Interviewer: What is the target?

Designer: It is RusA, a crossover junction endodeoxyribonuclease, which cuts four-way DNA junctions.

Interviewer: The target's sequence is MSDYLEIALPYPPSVNHYWRHTKAGTHYISREGKAFRAKVLNICKQFDPFNGAVKIQIYVYYPDNRSRDPDNLQKALFDALTASGLIKDDNNKIIKDYRVVGMDEIRKGGMVVIKIKGLDDA

The starting minibinder, of 67 residues, is NSNYMSPSELLKKLRAFQAIAEKFSISDLESLARELEYEAERAENPFLLDHQIDTTKGIIESKKAAQ

Modelled complex:
């Protein structure tokens, strides 16, 4: 039977705030990015990891009514899901399908609900 | 024996929390955020507390923007 795991997560930092760039041309995860990863790890460690390909639905409760690019949050989200161990990687061989749905409800501080399932027959 | 809370149950709790918290001053909300952070550092599962912190900080930002 196909079962989606539903997980409420904090609102991810924008990609511009998730990574920092040095003058030498390297980049590293910011303090905001590390905090987000840690929160996602603490939530996702209570679930069995997905060992194969997955399908992900992302429901976004924006923190305010400002106009936003729809694809700003998934890079941080997928990085944190990978770092938590819930998914094995965030490349096209693991994340076969995803969609982003902006909810009408605004939540102070923002929030994301993911629905995720494995695509193997196991 | 999971402490996991479904998203719909979490949303109900956060909506109720926000309705109360929105009545507080910025100073009281900053104090509340510090207390919630202290509790979250000590909780075995800070799931609800982490979301309450985010909500509290979002209310602070909204109130400051309205000044």
């Amino acid at each position: 039977m196909s079962d989606y795991l539903e997980i409420a997560l904090p609102y991810p930092p924008s990609v511009n705030h998730y990574w920092r760039h040095t003058k030498a041309g390297t980049h590293y995860i910011s303090r905001e990015g590390k905090a987000f990863r840690a929160k996602v790890l603490n939530i996702c460690k209570q679930f069995d990891p997905f060992n194969g390909a997955v399908k992900i639905q992302i429901y976004v409760y924006y923190p305010d009514n400002r106009s936003r690019d729809p694809d700003n949050l998934q890079k941080a989200l997928f990085d944190a899901l990978t770092a938590s161990g819930l998914i094995k990687d965030d490349n096209n061989k693991i994340i076969k399908d995803y969609r982003v749905v902006g909810m009408d409800e605004i939540r102070k501080g923002g929030m994301v609900v993911i629905k995720i399932k494995g695509l193997d027959d196991a | 024996n999971s402490n996991y809370m479904s998203p719909s149950e979490l949303l109900k709790k956060l909506r109720a929390f926000q309705a109360i918290a929105e009545k507080f001053s910025i100073s009281d909300l900053e104090s509340l955020a510090r207390e919630l952070e202290y509790e979250a550092e000590r909780a075995e599962n800070p799931f609800l507390l982490d979301h309450q912190i985010d909500t509290t900080k979002g209310i602070i930002e909204s109130k400051k923007a309205a000044q």

Where do they meet?

Designer: The target's site includes strand residues Glu6 to Leu9, Tyr61, Met111 and Val113, a helix bearing Lys39 and Ile43, and a loop bearing Glu105, Arg107 and Lys108. The binder uses mainly its first and third helices. All structures and binding changes here come from a model's predictions for each variant, not from measurement.

Interviewer: What does the binder change D28N do in the first trial?

Designer: It is predicted to weaken binding sharply. The binder's Asp28, in helix 2, has no stable target contact, and the variant cannot be placed with confidence. The contacts don't explain this, and the starting design remains the parent sequence.

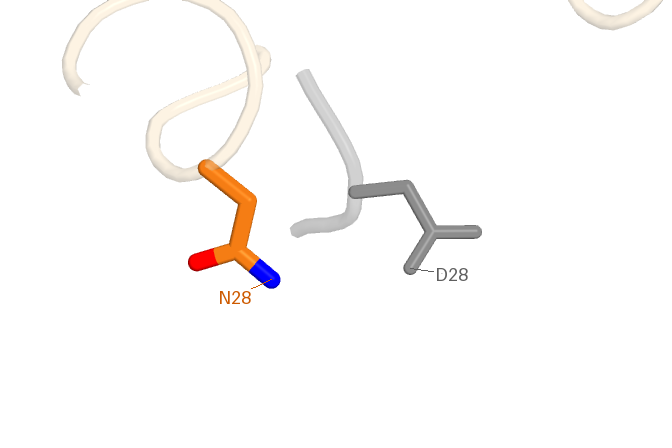
D28N overlaid on the earlier pose, with the old side chain gray and the new orange; target residues, blue in these close-ups, are too distant to appear. In every panel, a dashed line is a polar contact in that particular model; the text follows the consensus of the predictions, so the two can differ.

Interviewer: And G58Q?

Designer: Predicted binding weakens. The binder's Gly58, in helix 3, grazes the target's Lys108 and Gly109. Glutamine gives no reliable pose, perhaps because there is little room for a side chain beside that loop.

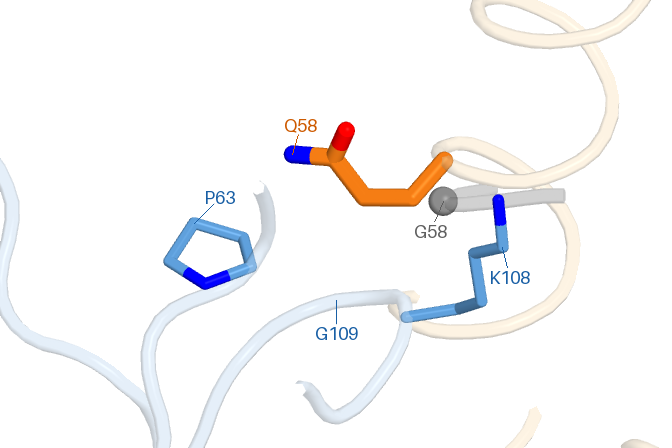
G58Q with target Pro63, Lys108 and Gly109.

Interviewer: What about A16E+Q18E+E39K?

Designer: Together they are predicted to strengthen binding, and this becomes the parent sequence. In binder helix 1, Gln18 hydrogen-bonds to target Arg107 and rests against Lys108, whereas Glu18 forms a salt bridge with Arg107. Binder positions 16 and 39 make no lasting contact before or after. Elsewhere, binder Phe47 gains packing on target Leu9, Pro10 and Met111, while binder Glu22 loses its salt bridge to target Lys108. An acid suits this basic loop, but no single change can take the credit.

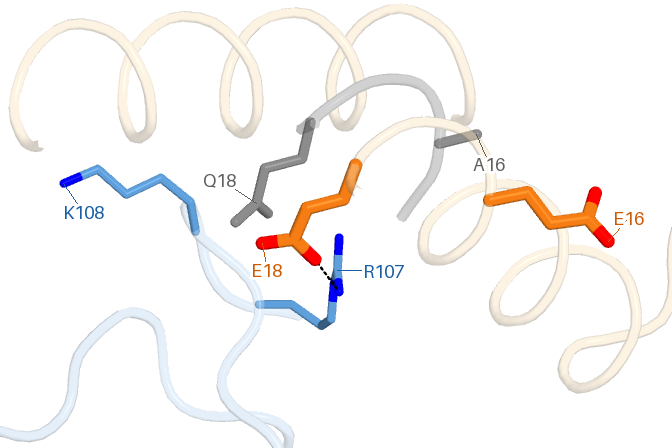
Q18E and A16E with target Arg107 and Lys108.

Interviewer: How does P7R+L10Y+E18D fare?

Designer: Much weaker binding is predicted, with no trustworthy pose. In the parent sequence, Pro7 sits on the target's Glu6, Ile7, Ala8 and Val113, Leu10 brushes its Ala8 and Met111, and Glu18 pairs with its Arg107. Larger side chains may crowd the strands, or the shorter acid may fall short; this trial can't separate them.

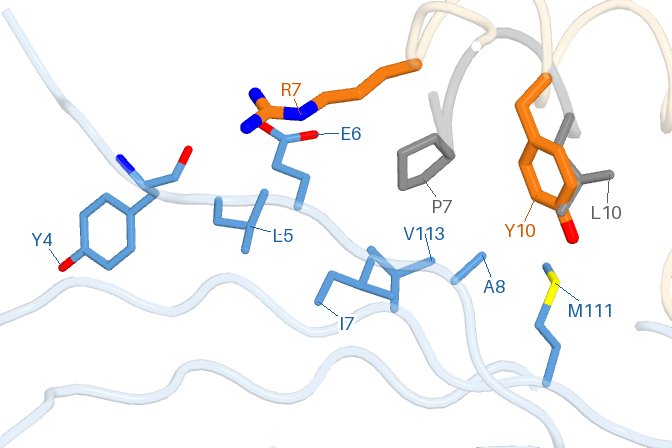
P7R and L10Y overlaid on the earlier pose, near target Glu6, Ile7, Ala8, Met111 and Val113.

Interviewer: What happens with E61D?

Designer: Predicted binding is essentially unchanged, so the parent sequence stays. The binder's Glu61, in helix 3, has a salt bridge to target Lys108 that the shorter aspartate loses. That pairing appears dispensable.

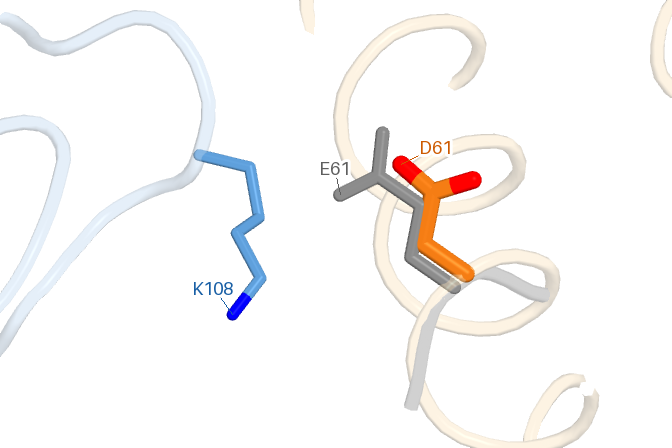
E61D with target Lys108.

Interviewer: And P7F?

Designer: It is predicted to weaken binding greatly. The binder's Pro7 fits a compact ring against the target's strands, and phenylalanine yields no dependable pose. Being hydrophobic seems insufficient here; size or backbone shape probably matters.

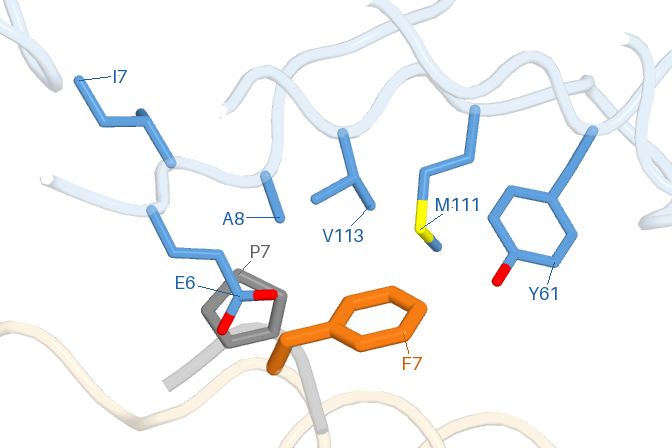
P7F with target Glu6, Ile7, Ala8, Tyr61, Met111 and Val113.

Interviewer: What does E44D do?

Designer: It leaves predicted binding about level and isn't kept. In a binder loop, Glu44 only skims target Asn42, while Asp44 makes a backbone hydrogen bond to it. Binder Phe47 loses contact with target Met111, so the effects may cancel.

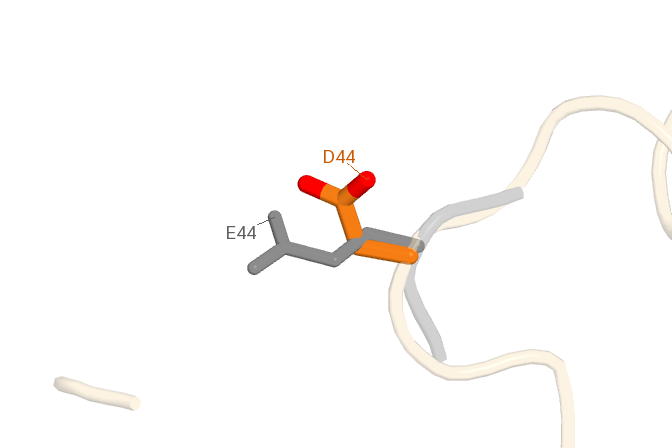
E44D, with no target residue near enough to draw.

Interviewer: And L10A?

Designer: Again the prediction hardly moves, and the parent sequence stands. The binder's Leu10 lightly contacts target Ala8 and Met111, and alanine gives that up. The hydrogen bond from binder Thr55 to target Arg107 and the bridge from binder Glu61 to target Lys108 also go, suggesting none is essential.

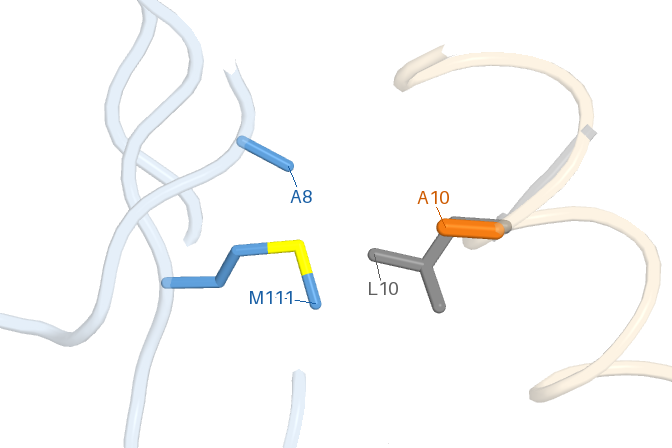
L10A with target Ala8 and Met111.

Interviewer: What comes of E18R?

Designer: A steep drop in predicted binding. The binder's Glu18 pairs with target Arg107, and arginine would set positive charge against positive charge. Repulsion is plausible, though the variant's pose is too uncertain to show it.

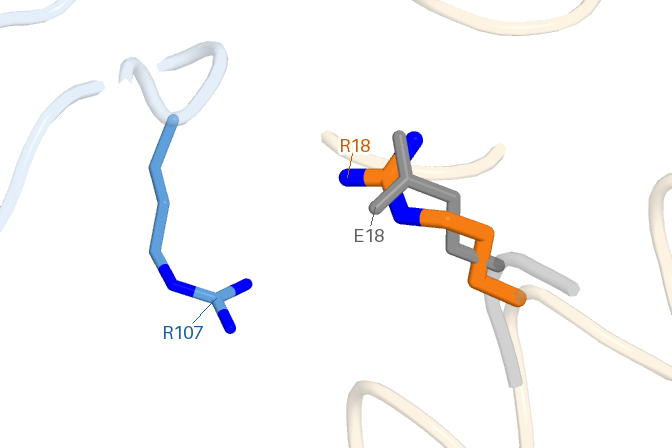
E18R with target Arg107.

Interviewer: How about P7Y?

Designer: This is predicted to weaken binding severely. The binder's proline packing against the target's strands gives way to an unresolved pose. Like phenylalanine, tyrosine may be too bulky, and its hydroxyl offers no rescue.

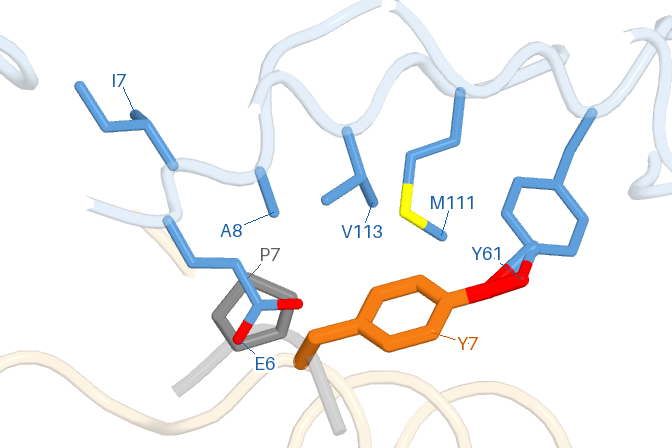
P7Y with target Glu6, Ile7, Ala8, Tyr61, Met111 and Val113.

Interviewer: And L11K+Q52I+D54F?

Designer: The model expects far weaker binding and settles on no pose. In the parent sequence, Leu11 nestles against target Tyr61, Arg107 and Met111, Asp54 lies against target Lys108 and Gly109, and Gln52 makes no regular contact. Burying lysine or crowding the loop with phenylalanine could each be costly, but neither is isolated.

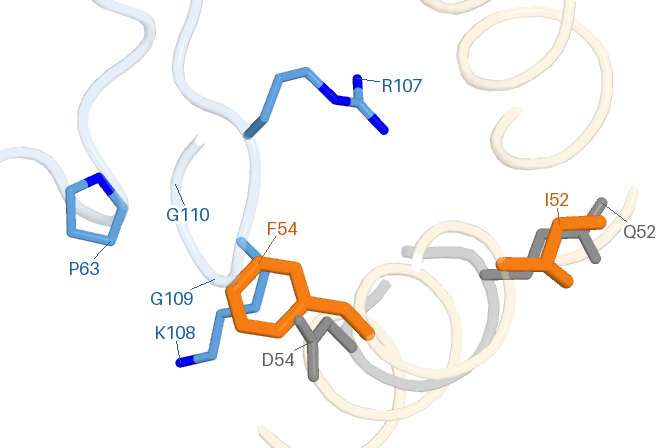
D54F and Q52I overlaid on the earlier pose, near target Pro63, Arg107, Lys108 and Gly109.

Interviewer: What does E18Y give?

Designer: Predicted binding weakens substantially. The binder's Tyr18 loses the salt bridge to target Arg107 and finds no stable replacement. Binder Arg15 also ends up near that arginine, bringing like charges together. The acid probably helps offset the loop's positive charge.

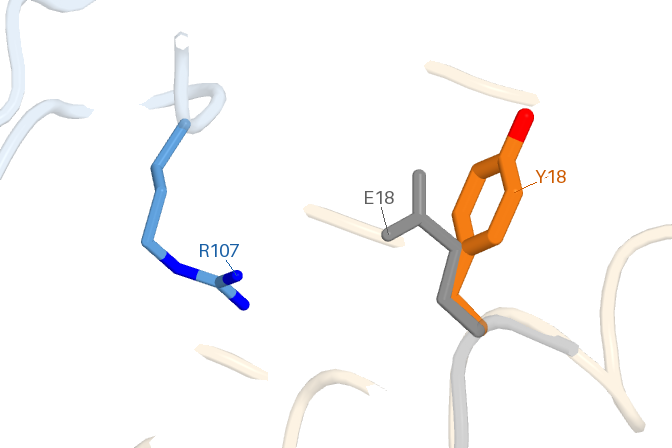
E18Y with target Arg107.

Interviewer: And P7K?

Designer: It too is predicted to weaken binding heavily. Lysine might seem suited to the target's Glu6, but no convincing pose replaces proline's snug packing. Flexible and aromatic replacements alike suggest a need for something compact or rigid.

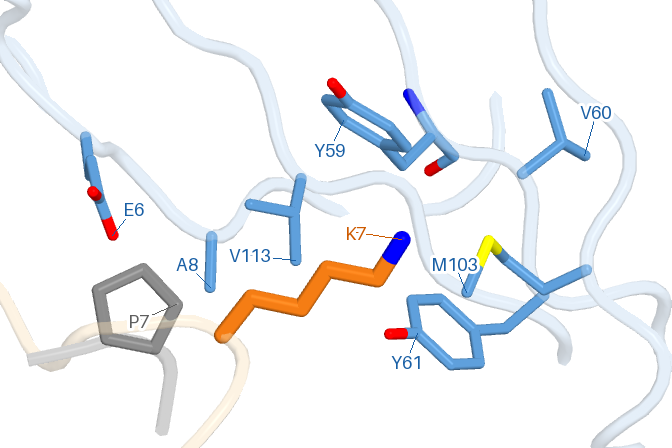
P7K overlaid on the earlier pose, near target Glu6, Ala8, Tyr61 and Val113.

Interviewer: What about T55Y?

Designer: Weaker binding is predicted. In binder helix 3, Thr55 hydrogen-bonds to target Arg107; tyrosine instead leans on Lys108, which loses its contacts with binder Asp54 and Glu61. L10A sheds the same hydrogen bond without apparent cost, so the ring's bulk may be the greater problem.

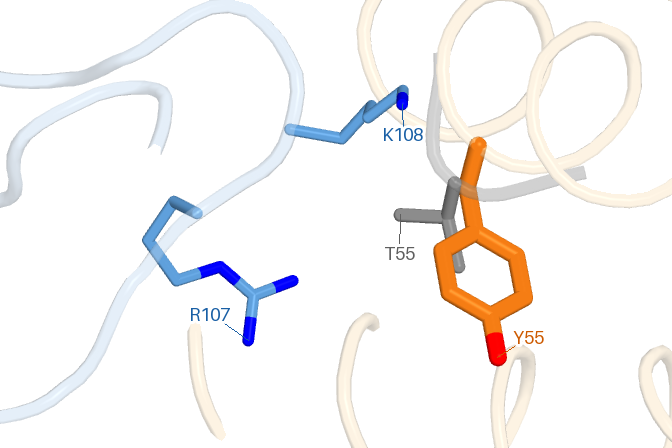
T55Y with target Arg107 and Lys108.

Interviewer: And L11Y?

Designer: Binding is predicted to weaken markedly, and the pose becomes uncertain. The binder's Leu11 fills a space among target Tyr61, Arg107 and Met111 that may not accommodate a larger ring with a polar tip.

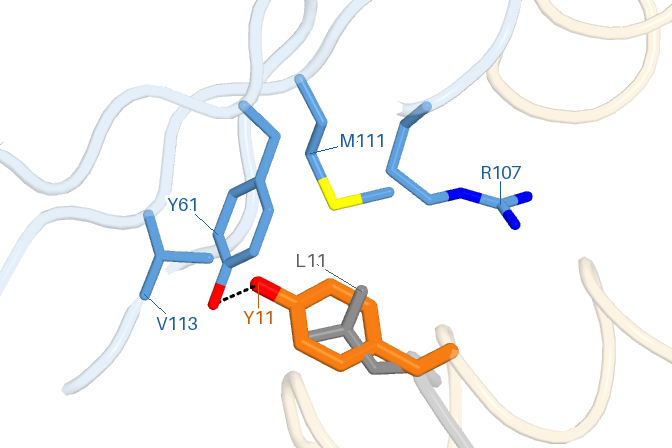
L11Y with target Tyr61, Arg107, Met111 and Val113.

Interviewer: What happens with L11Y+E18Y+T55Q?

Designer: Predicted binding falls a long way, without a credible pose. All three original binder residues contact target Arg107, through packing, a salt bridge and a hydrogen bond respectively. Each tyrosine is already unfavorable alone, so this says little about glutamine.

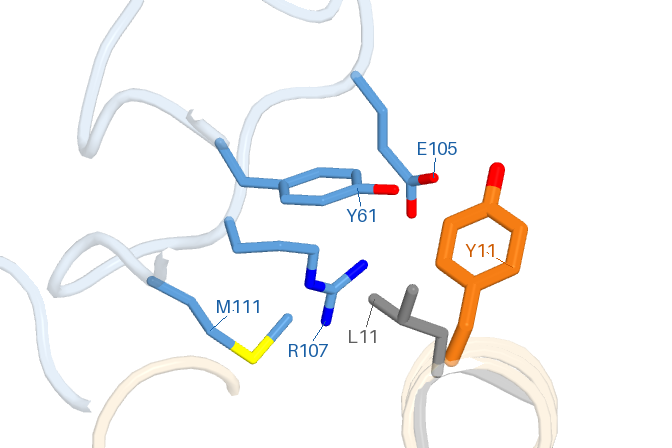
L11Y overlaid on the earlier pose, near target Tyr61, Glu105, Arg107 and Met111.

Interviewer: And D50Y?

Designer: It is predicted to strengthen binding greatly and becomes the parent sequence. The binder's Asp50, in helix 3, has no persistent contact. Tyrosine lies against Lys39, Asn42 and Ile43 on the target's helix and hydrogen-bonds to Asn42. Its ring probably helps by covering unused, partly hydrophobic surface. Binder Glu18 also gains a salt bridge to target Lys108, although binder Phe47 leaves target Leu9, Pro10 and Met111.

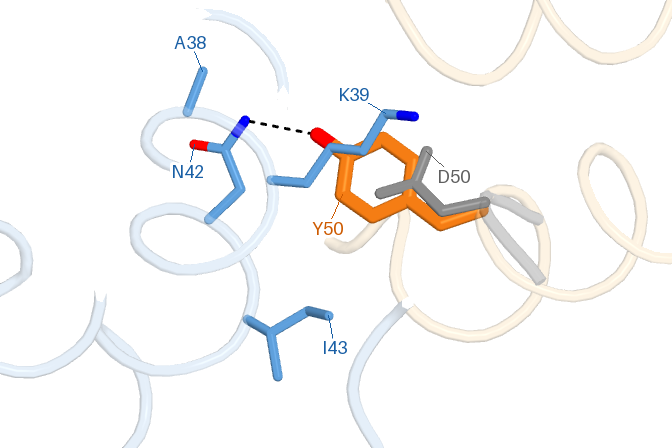
D50Y, with the old binder overlaid on the new pose, near target Ala38, Lys39, Asn42 and Ile43.

Interviewer: What does H51F do?

Designer: Stronger binding is predicted, so it joins the parent sequence. The binder's His51 packs against target Ala8, Leu9, Pro10 and Met111 and hydrogen-bonds to the Ala8 backbone. Phenylalanine keeps the packing without the bond, suggesting this nonpolar patch favors a hydrophobic ring over a polar one.

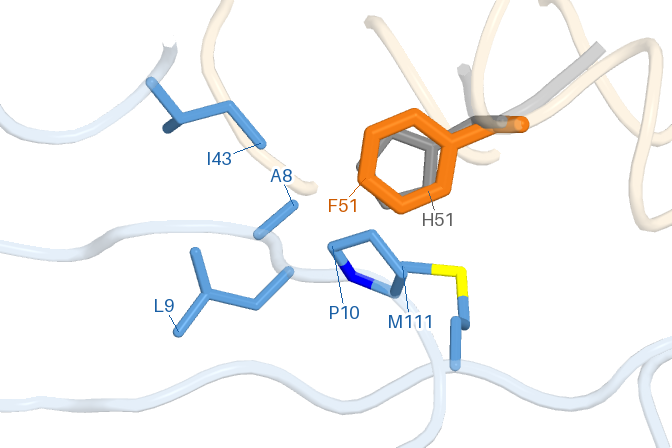
H51F with target Ala8, Leu9, Pro10, Ile43 and Met111.

Interviewer: And D54W?

Designer: It is predicted to weaken binding by a wide margin. The binder's Asp54 now just grazes target Pro10, Lys39, Lys108 and Gly109. Tryptophan packs against Pro10 and Lys39, but binder Pro46 loses contact with target Asn42. The bulk may shift the binder, and removing an acid between lysines may also cost something.

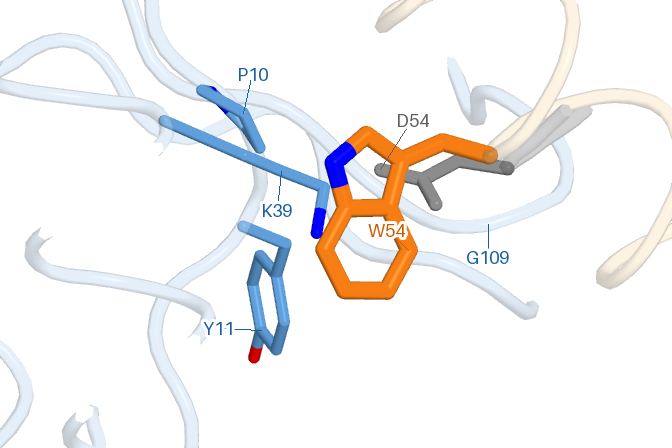
D54W with target Pro10, Tyr11, Lys39 and Gly109.

Interviewer: Which design is best overall?

Designer: The one carrying A16E+Q18E+E39K+D50Y+H51F, which has a confidently modelled interface and is predicted to bind far more strongly than the start. Its sequence is NSNYMSPSELLKKLREFEAIAEKFSISDLESLARELEYKAERAENPFLLYFQIDTTKGIIESKKAAQ

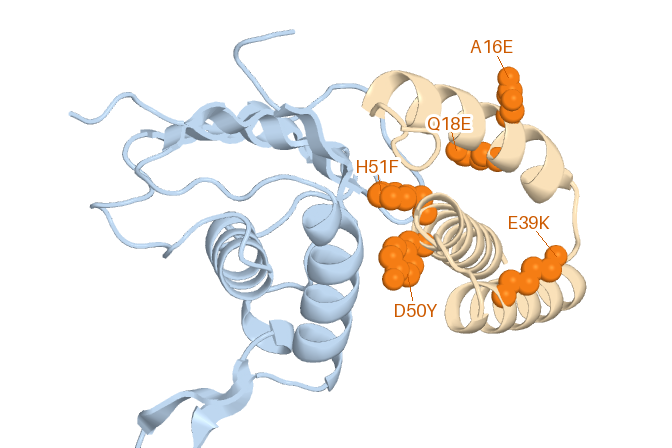
The final complex, with the target pale blue, the binder pale orange and the changed side chains as orange spheres.

Interviewer: So what does this target want from a binder?

Designer: The predictions favor aromatic rings at two binder positions in helix 3: Tyr50 against the target's helix at Lys39, Asn42 and Ile43, and Phe51 on its nonpolar patch of Ala8, Leu9, Pro10 and Met111. In binder helix 1, they favor compact Pro7 on the target's strands, aliphatic Leu11 beside its Tyr61 and Met111, and acidic Glu18 facing its Arg107 and Lys108. The binder's Arg15 and Glu22 add salt bridges to target Glu105 and Lys108, though neither is varied.

Binder positions 10, 44 and 61 tolerate the smaller residues tried. The predictions argue against large side chains at binder positions 7, 11, 54 and 55, arginine or tyrosine at 18, glutamine at 58 and, for unclear reasons, asparagine at 28. Added bulk seems to pay where target surface lies uncovered, and to cost where the fit is already close.